The binder covers an exposed β-strand edge near the N-terminus of a zeta toxin from Bacteroidota, together with the neighbouring strands, helices and loops. All structures are models, and every effect on binding is a prediction from those models rather than a measurement.

Target sequence: MLVFWLNSEELAISRVETRVKEGGHHIPEDVIRRRYKSGLKNFFNLYLAKVDNWLFVNNSGDTYEIIAEGALKEETISNVEQWEDLKRNYYGN

Starting binder: QSESFVAFPPDYDLGPGNDGVIVIASSKYDEEFLKAAEEIAKLLNEGSRESYKRLIELFKEYGIEVV

Co-folded model of the target and the binder:
Amino acid sequence: MLVFWLNSEELAISRVETRVKEGGHHIPEDVIRRRYKSGLKNFFNLYLAKVDNWLFVNNSGDTYEIIAEGALKEETISNVEQWEDLKRNYYGN
Amino acid sequence: QSESFVAFPPDYDLGPGNDGVIVIASSKYDEEFLKAAEEIAKLLNEGSRESYKRLIELFKEYGIEVV
Repeated sequence: MLVFWLNSEELAISRVETRVKEGGHHIPEDVIRRRYKSGLKNFFNLYLAKVDNWLFVNNSGDTYEIIAEGALKEETISNVEQWEDLKRNYYGN
Repeated sequence: QSESFVAFPPDYDLGPGNDGVIVIASSKYDEEFLKAAEEIAKLLNEGSRESYKRLIELFKEYGIEVV
């Protein structure tokens, strides 16, 4: 499982707006924010425990940064600070 | 499970206007798939019409279905 994460709701809104200019459908800001939160909560609370292999990537701006990965119940955390912040905000909530 | 797919937000716009989180499930988790992940990330950041056309081609090449 691959997860591409933008590190703020504002960046997610900006990326949707860019896509609308390229012919994508408009999505209201409140819907974008709700889906952002639900997507992260679902990953941490539903998908993380059920998949054998996953990669979590910070894809913000020009940065491709692997934050964490899992294989067969083993986790490798490459960015501890961001990973713990994500878990604090979305895991168990 | 064994099937490869991409989960976009339920509205399925031209790309991951997806609220900042894109989940791609694949049964092929190897070095070649991980190299495709970098290209997918690059194309997602570019956000042009040509980049989305290339994304769709990559999804087909790796057997990734849009759901």

In the starting model, binder Gly20, Ile22 and Ile24 pair through backbone hydrogen bonds with target Leu6, Phe4 and Leu2, respectively. The binder's first helix lies across target Leu2, Phe4 and Tyr64, and its second reaches target Arg19. All substitutions are in the binder. Each mutant is made from and compared with the current lead, initially the starting design.

The mutant p.Asp19Arg + p.Ala41Leu is predicted to weaken binding, and its position on the target is uncertain. Binder Asp19 only grazes target Ala12, whereas Ala41 sits against target Phe4 and Tyr64 and hydrogen-bonds through its backbone to Asn59. Leucine may crowd that site, though the arginine could also contribute.

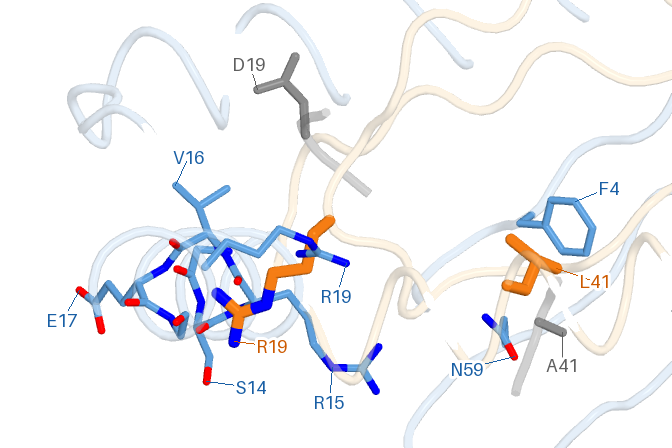
p.Asp19Arg + p.Ala41Leu overlaid on the earlier pose near target Phe4, Arg15, Arg19 and Asn59, with old side chains gray, new ones orange and target residues blue. The close-ups each come from a single predicted structure, whose polar contacts are dashed; the discussion ignores those that don't recur across predictions.

With p.Pro16Glu + p.Ile22Leu, predicted affinity decreases. Binder Pro16, in a loop, brushes target Arg19, and Ile22 rests on target Phe4. No reliable complex emerges, so neither substitution can be singled out.

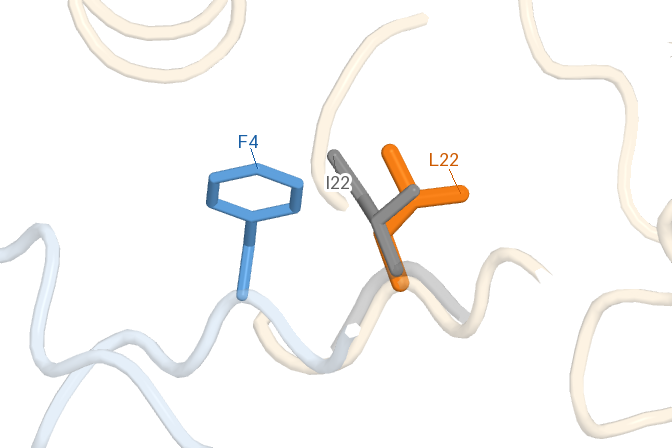
p.Ile22Leu beside target Phe4.

Predicted affinity falls for p.Pro16Gln + p.Asn45Glu, which has no dependable binding mode. Binder Asn45 hydrogen-bonds to target Arg15, Asn59 and the Gly61 backbone. Glutamate is longer and lacks the amide donor, so it may disrupt this network.

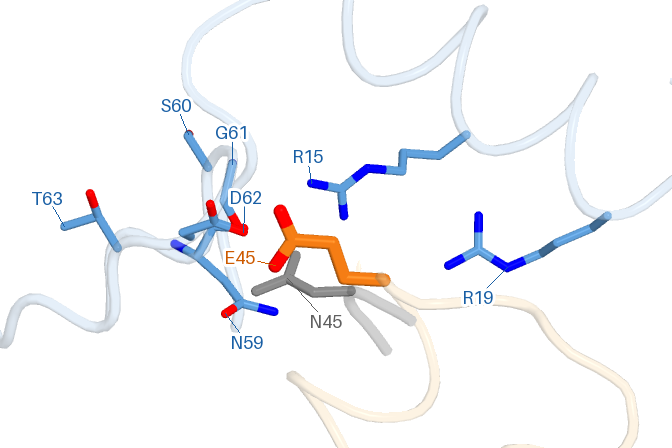
p.Asn45Glu overlaid on the earlier pose near target Arg15, Asn59 and Gly61.

Combining p.Ala37Trp + p.Ala41Gln is predicted to weaken binding. These binder alanines occupy one helix face, Ala37 against target Leu2 and Ala41 against target Phe4 and Tyr64. Larger side chains plausibly push the helix away, although the model is too uncertain to show it.

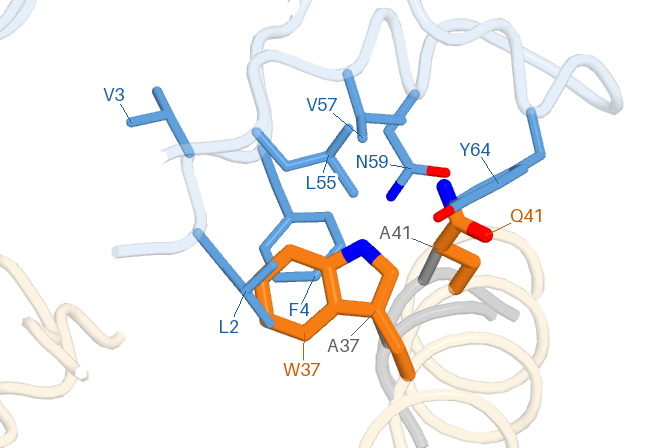
p.Ala37Trp + p.Ala41Gln overlaid on the earlier pose near target Leu2, Phe4 and Tyr64.

For p.Pro16Leu + p.Phe33Glu, predicted affinity decreases and the placement is unresolved. Binder Phe33 covers target Leu2, and a charge against that nonpolar side chain is probably costly. The loop substitution's share is unknown.

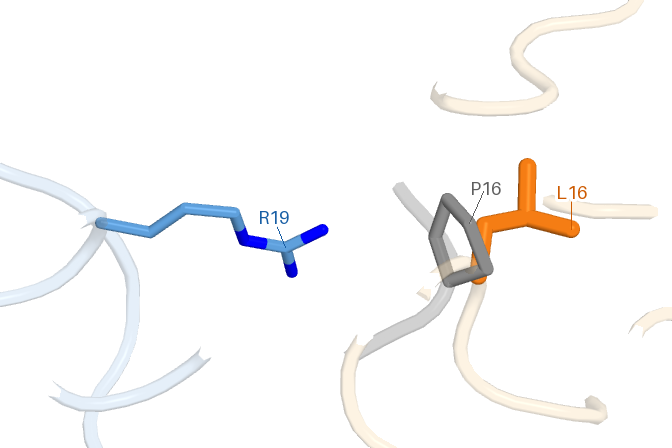
p.Pro16Leu beside target Arg19.

The mutant p.Ile22Leu + p.Ser48Phe is predicted to weaken binding. It alters the strand residue on target Phe4 and puts a bulky ring in a loop that skims target Glu22. Without a trustworthy model, the cause remains open.

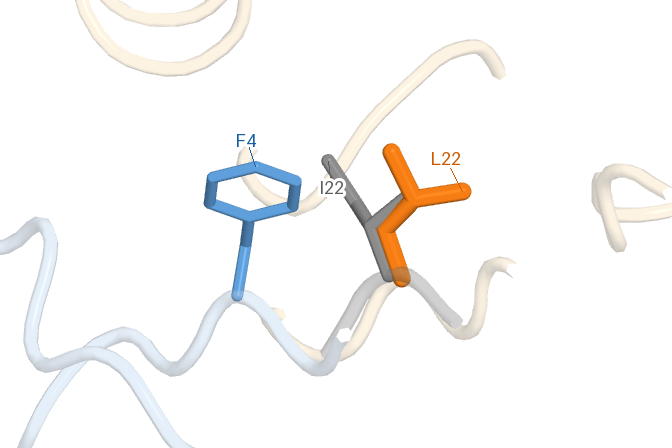
p.Ile22Leu next to target Phe4.

The substitution p.Tyr29Trp is predicted to strengthen binding. Binder Tyr29 touches target Asn53 and Trp54 and hydrogen-bonds to the Trp54 backbone. Tryptophan gives up that bond but keeps both neighbours and reaches target Met1, Leu2 and Leu55, suggesting that broader nonpolar coverage outweighs the loss. Binder Leu44 also gains a backbone hydrogen bond to target Arg15. This mutant becomes the current lead.

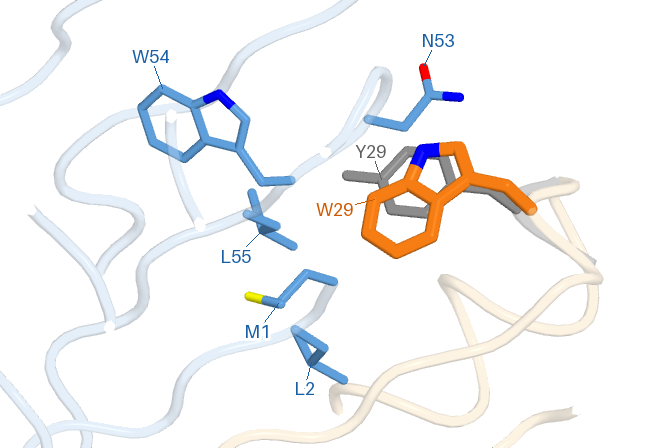
p.Tyr29Trp among target Met1, Leu2, Asn53, Trp54 and Leu55.

With p.Asp19Pro + p.Leu44Phe, predicted affinity decreases sharply and no convincing complex forms. Binder Asp19 has no stable contact in the current lead, while Leu44 lies against target Phe4. Phenylalanine may fit poorly there, or proline may distort the loop entering the paired strand.

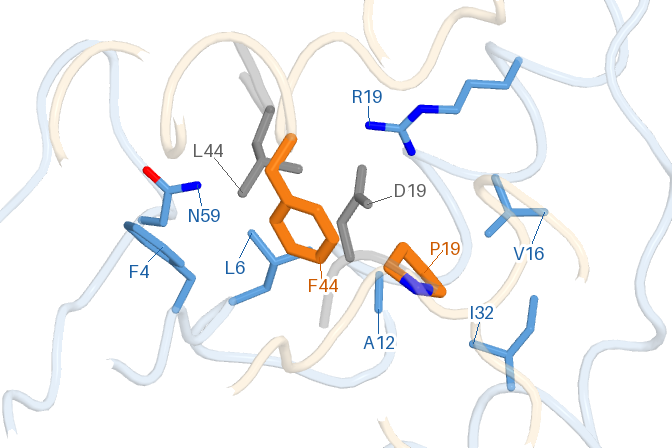
p.Asp19Pro + p.Leu44Phe near target Phe4, Leu6 and Arg19.

A large decrease in predicted affinity follows p.Ile24Val + p.Ala41Glu, whose pose is unreliable. Binder Ile24 contacts target Leu2 and Phe4, and valine offers them less surface. Glutamate at position 41 would also bring bulk and charge against the target's aromatic rings.

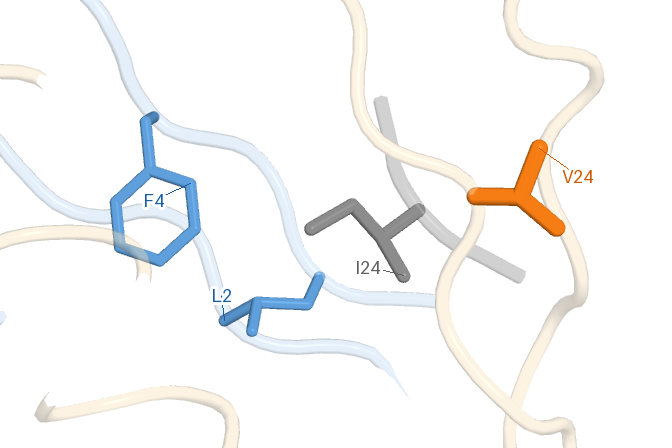
p.Ile24Val overlaid on the earlier pose beside target Leu2 and Phe4.

The mutant p.Val21Ile + p.Ala41Trp is predicted to weaken binding greatly, leaving its placement in doubt. Binder Val21 nestles against target Tyr36, Gly39 and Leu40. Isoleucine adds little volume, so tryptophan in the alanine site is the likelier obstacle, though neither is tested alone.

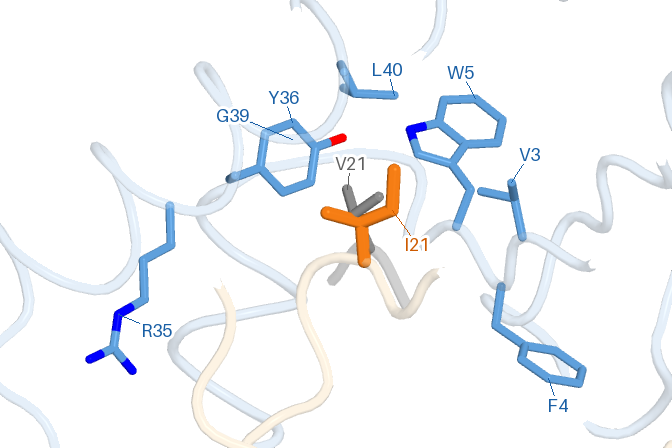
p.Val21Ile beside target Tyr36, Gly39 and Leu40.

For p.Asp19Gln, predicted affinity is essentially unchanged. Where aspartate has no steady partner, glutamine touches target Ile27 and hydrogen-bonds to target Arg35, while binder Leu44 loses its bond to target Arg15. These changes may offset each other, and Asp19 is retained.

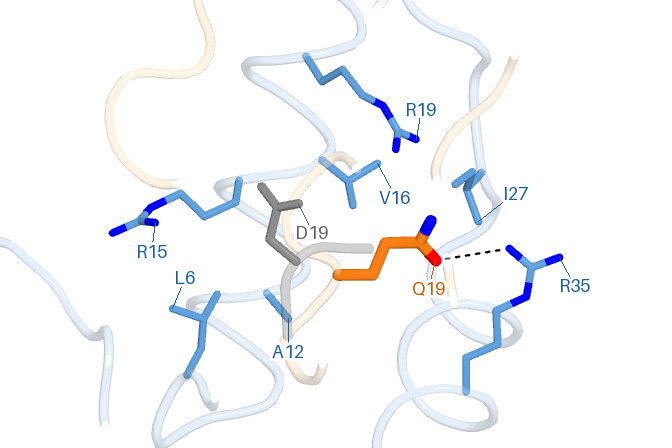
p.Asp19Gln near target Arg19, Ile27 and Arg35.

Predicted affinity drops steeply with p.Glu38Arg + p.Leu44Thr, and the binder cannot be placed with confidence. Binder Glu38 leans on target Tyr64, and Leu44 on target Phe4. A short, polar threonine probably covers Phe4 poorly, but an effect of the arginine is not excluded.

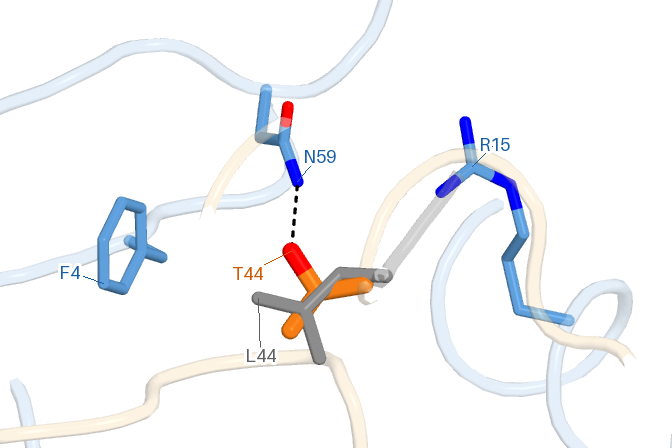
p.Leu44Thr near target Phe4, Arg15 and Asn59.

The pair p.Ile24Leu + p.Ile40Val is predicted to weaken binding. Position 24 keeps its strand pairing and its contacts with target Leu2 and Phe4, and position 40 still meets Phe4. Binder Val67 gains target Tyr47, while the bond from binder Leu44 to target Arg15 disappears. The contacts give no clear explanation, though the fit around Phe4 may loosen.

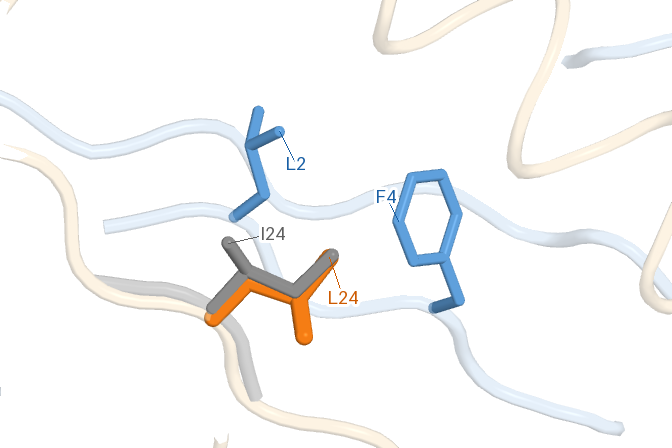
p.Ile24Leu beside target Leu2 and Phe4.

With p.Ile22Leu + p.Ala25Gln, predicted affinity increases. Binder Leu22 preserves the pairing and side-chain contact with target Phe4. Ala25 hardly reaches target Met1, whereas glutamine lies along it and hydrogen-bonds to its backbone. Binder Val67 gains target Met1 and Tyr47, and binder Leu44 loses its bond to target Arg15. Better coverage of Met1 may explain the gain, but the substitutions are not separated. Leu22 is evidently tolerated here, despite its presence in earlier unfavourable pairs. Both enter the current lead.

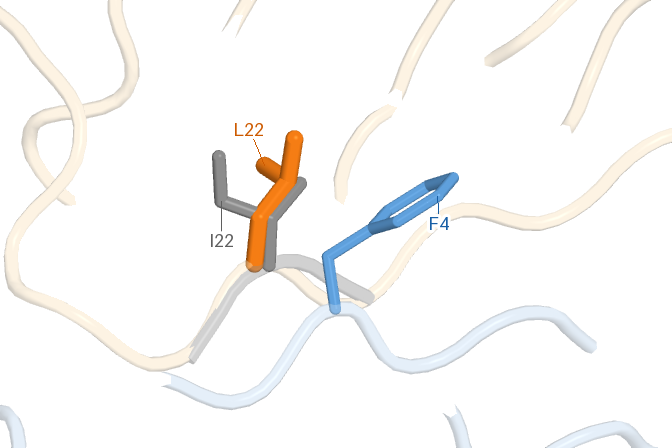
p.Ile22Leu against target Phe4.

The substitution p.Glu38Lys leaves predicted affinity about the same. Either side chain rests on target Tyr64, suggesting that this contact depends on the aliphatic stem more than on charge. Glu38 stays.

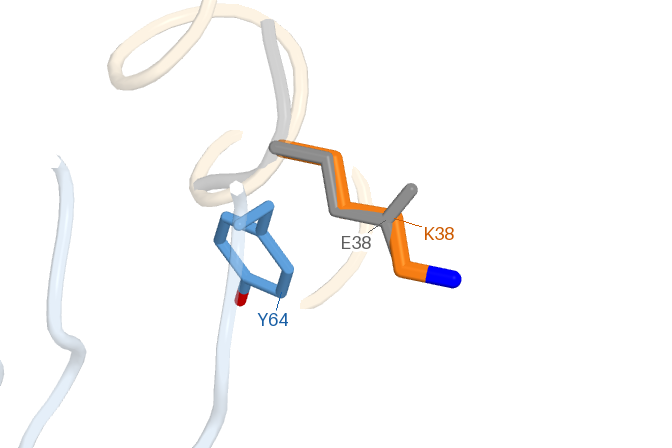
p.Glu38Lys beside target Tyr64.

The mutant p.Ala41Leu + p.Arg49Lys is predicted to weaken binding substantially and yields no credible pose. Binder Arg49 bonds to target Glu22 through its backbone, which lysine could equally do. Suspicion therefore falls again on crowding at position 41, against target Phe4 and Tyr64.

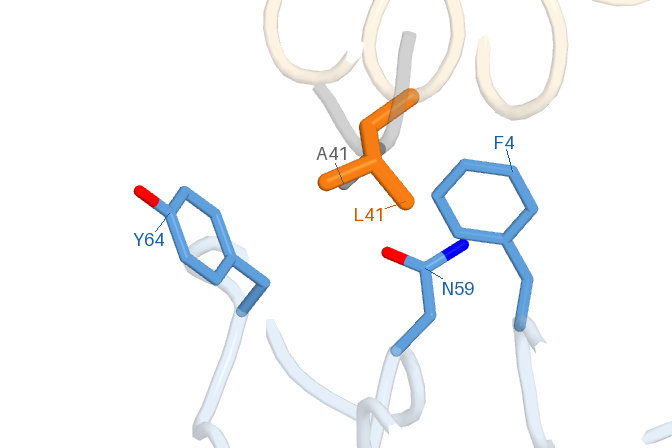
p.Ala41Leu near target Phe4, Asn59 and Tyr64.

Together, p.Pro16Phe + p.Val23Ile are predicted to strengthen binding. Binder Pro16 has no lasting contact in the current lead, whereas Phe16 makes a backbone hydrogen bond to target Arg19, perhaps because the loop is less constrained. Ile23 keeps valine's contacts with target Met1 and Val3 and extends to Tyr47. Either could drive the gain, and both are carried forward.

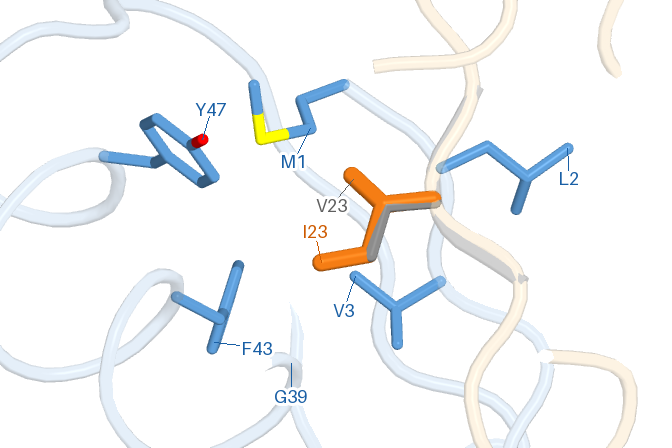
p.Val23Ile near target Met1, Val3 and Tyr47.

For p.Asp11Phe + p.Glu38Asp, predicted affinity decreases markedly. Binder position 11 has no persistent target contact before or after, Asp38 still touches target Tyr64, and binder Phe16 gains target Gly24. These contacts do not account for the loss.

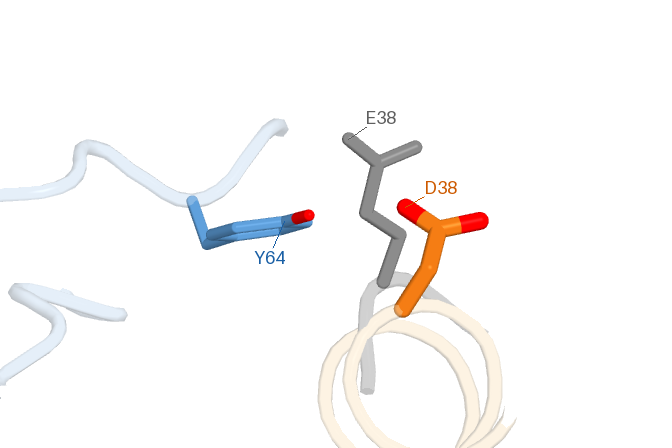
p.Glu38Asp beside target Tyr64.

The best design overall is p.Pro16Phe + p.Ile22Leu + p.Val23Ile + p.Ala25Gln + p.Tyr29Trp. Its predicted affinity is far higher than that of the starting binder, and its interface is modelled with confidence.

Final binder: QSESFVAFPPDYDLGFGNDGVLIIQSSKWDEEFLKAAEEIAKLLNEGSRESYKRLIELFKEYGIEVV

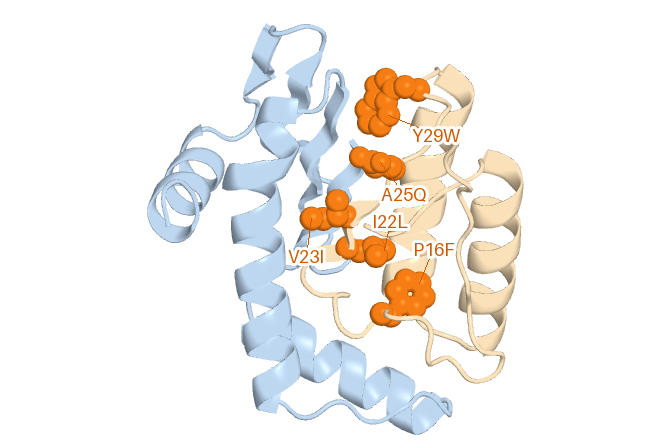
The final complex, with the target pale blue, the binder pale orange and side chains that differ from the start as orange spheres.

The predictions favour a binder whose positions 20, 22 and 24 pair with the target's edge strand, with nonpolar side chains on both faces. On one face, binder Val21 meets target Tyr36, Gly39 and Leu40, and Ile23 meets target Met1, Val3 and Tyr47. On the other, binder Leu22, Ile24, Phe33, Ile40 and Leu44 cover the patch formed by target Leu2 and Phe4. A large aromatic at binder position 29 is the only improvement isolated by a single substitution. Polar groups suit the margins, with binder Gln25 beside target Met1, Asn45 bonding to target Arg15, Asn59 and Gly61, and Asp19 and Tyr52 engaging target Arg19 in the final model.

The predictions also favour keeping alanine at binder position 41, since every mutant that enlarges it fares worse. They argue against charged or smaller residues over target Leu2 and Phe4, and against replacing binder Asn45 with an acid, although all these cautions rest on paired substitutions. Binder position 38 accepts a long side chain of either charge, and an added contact does not by itself raise predicted affinity.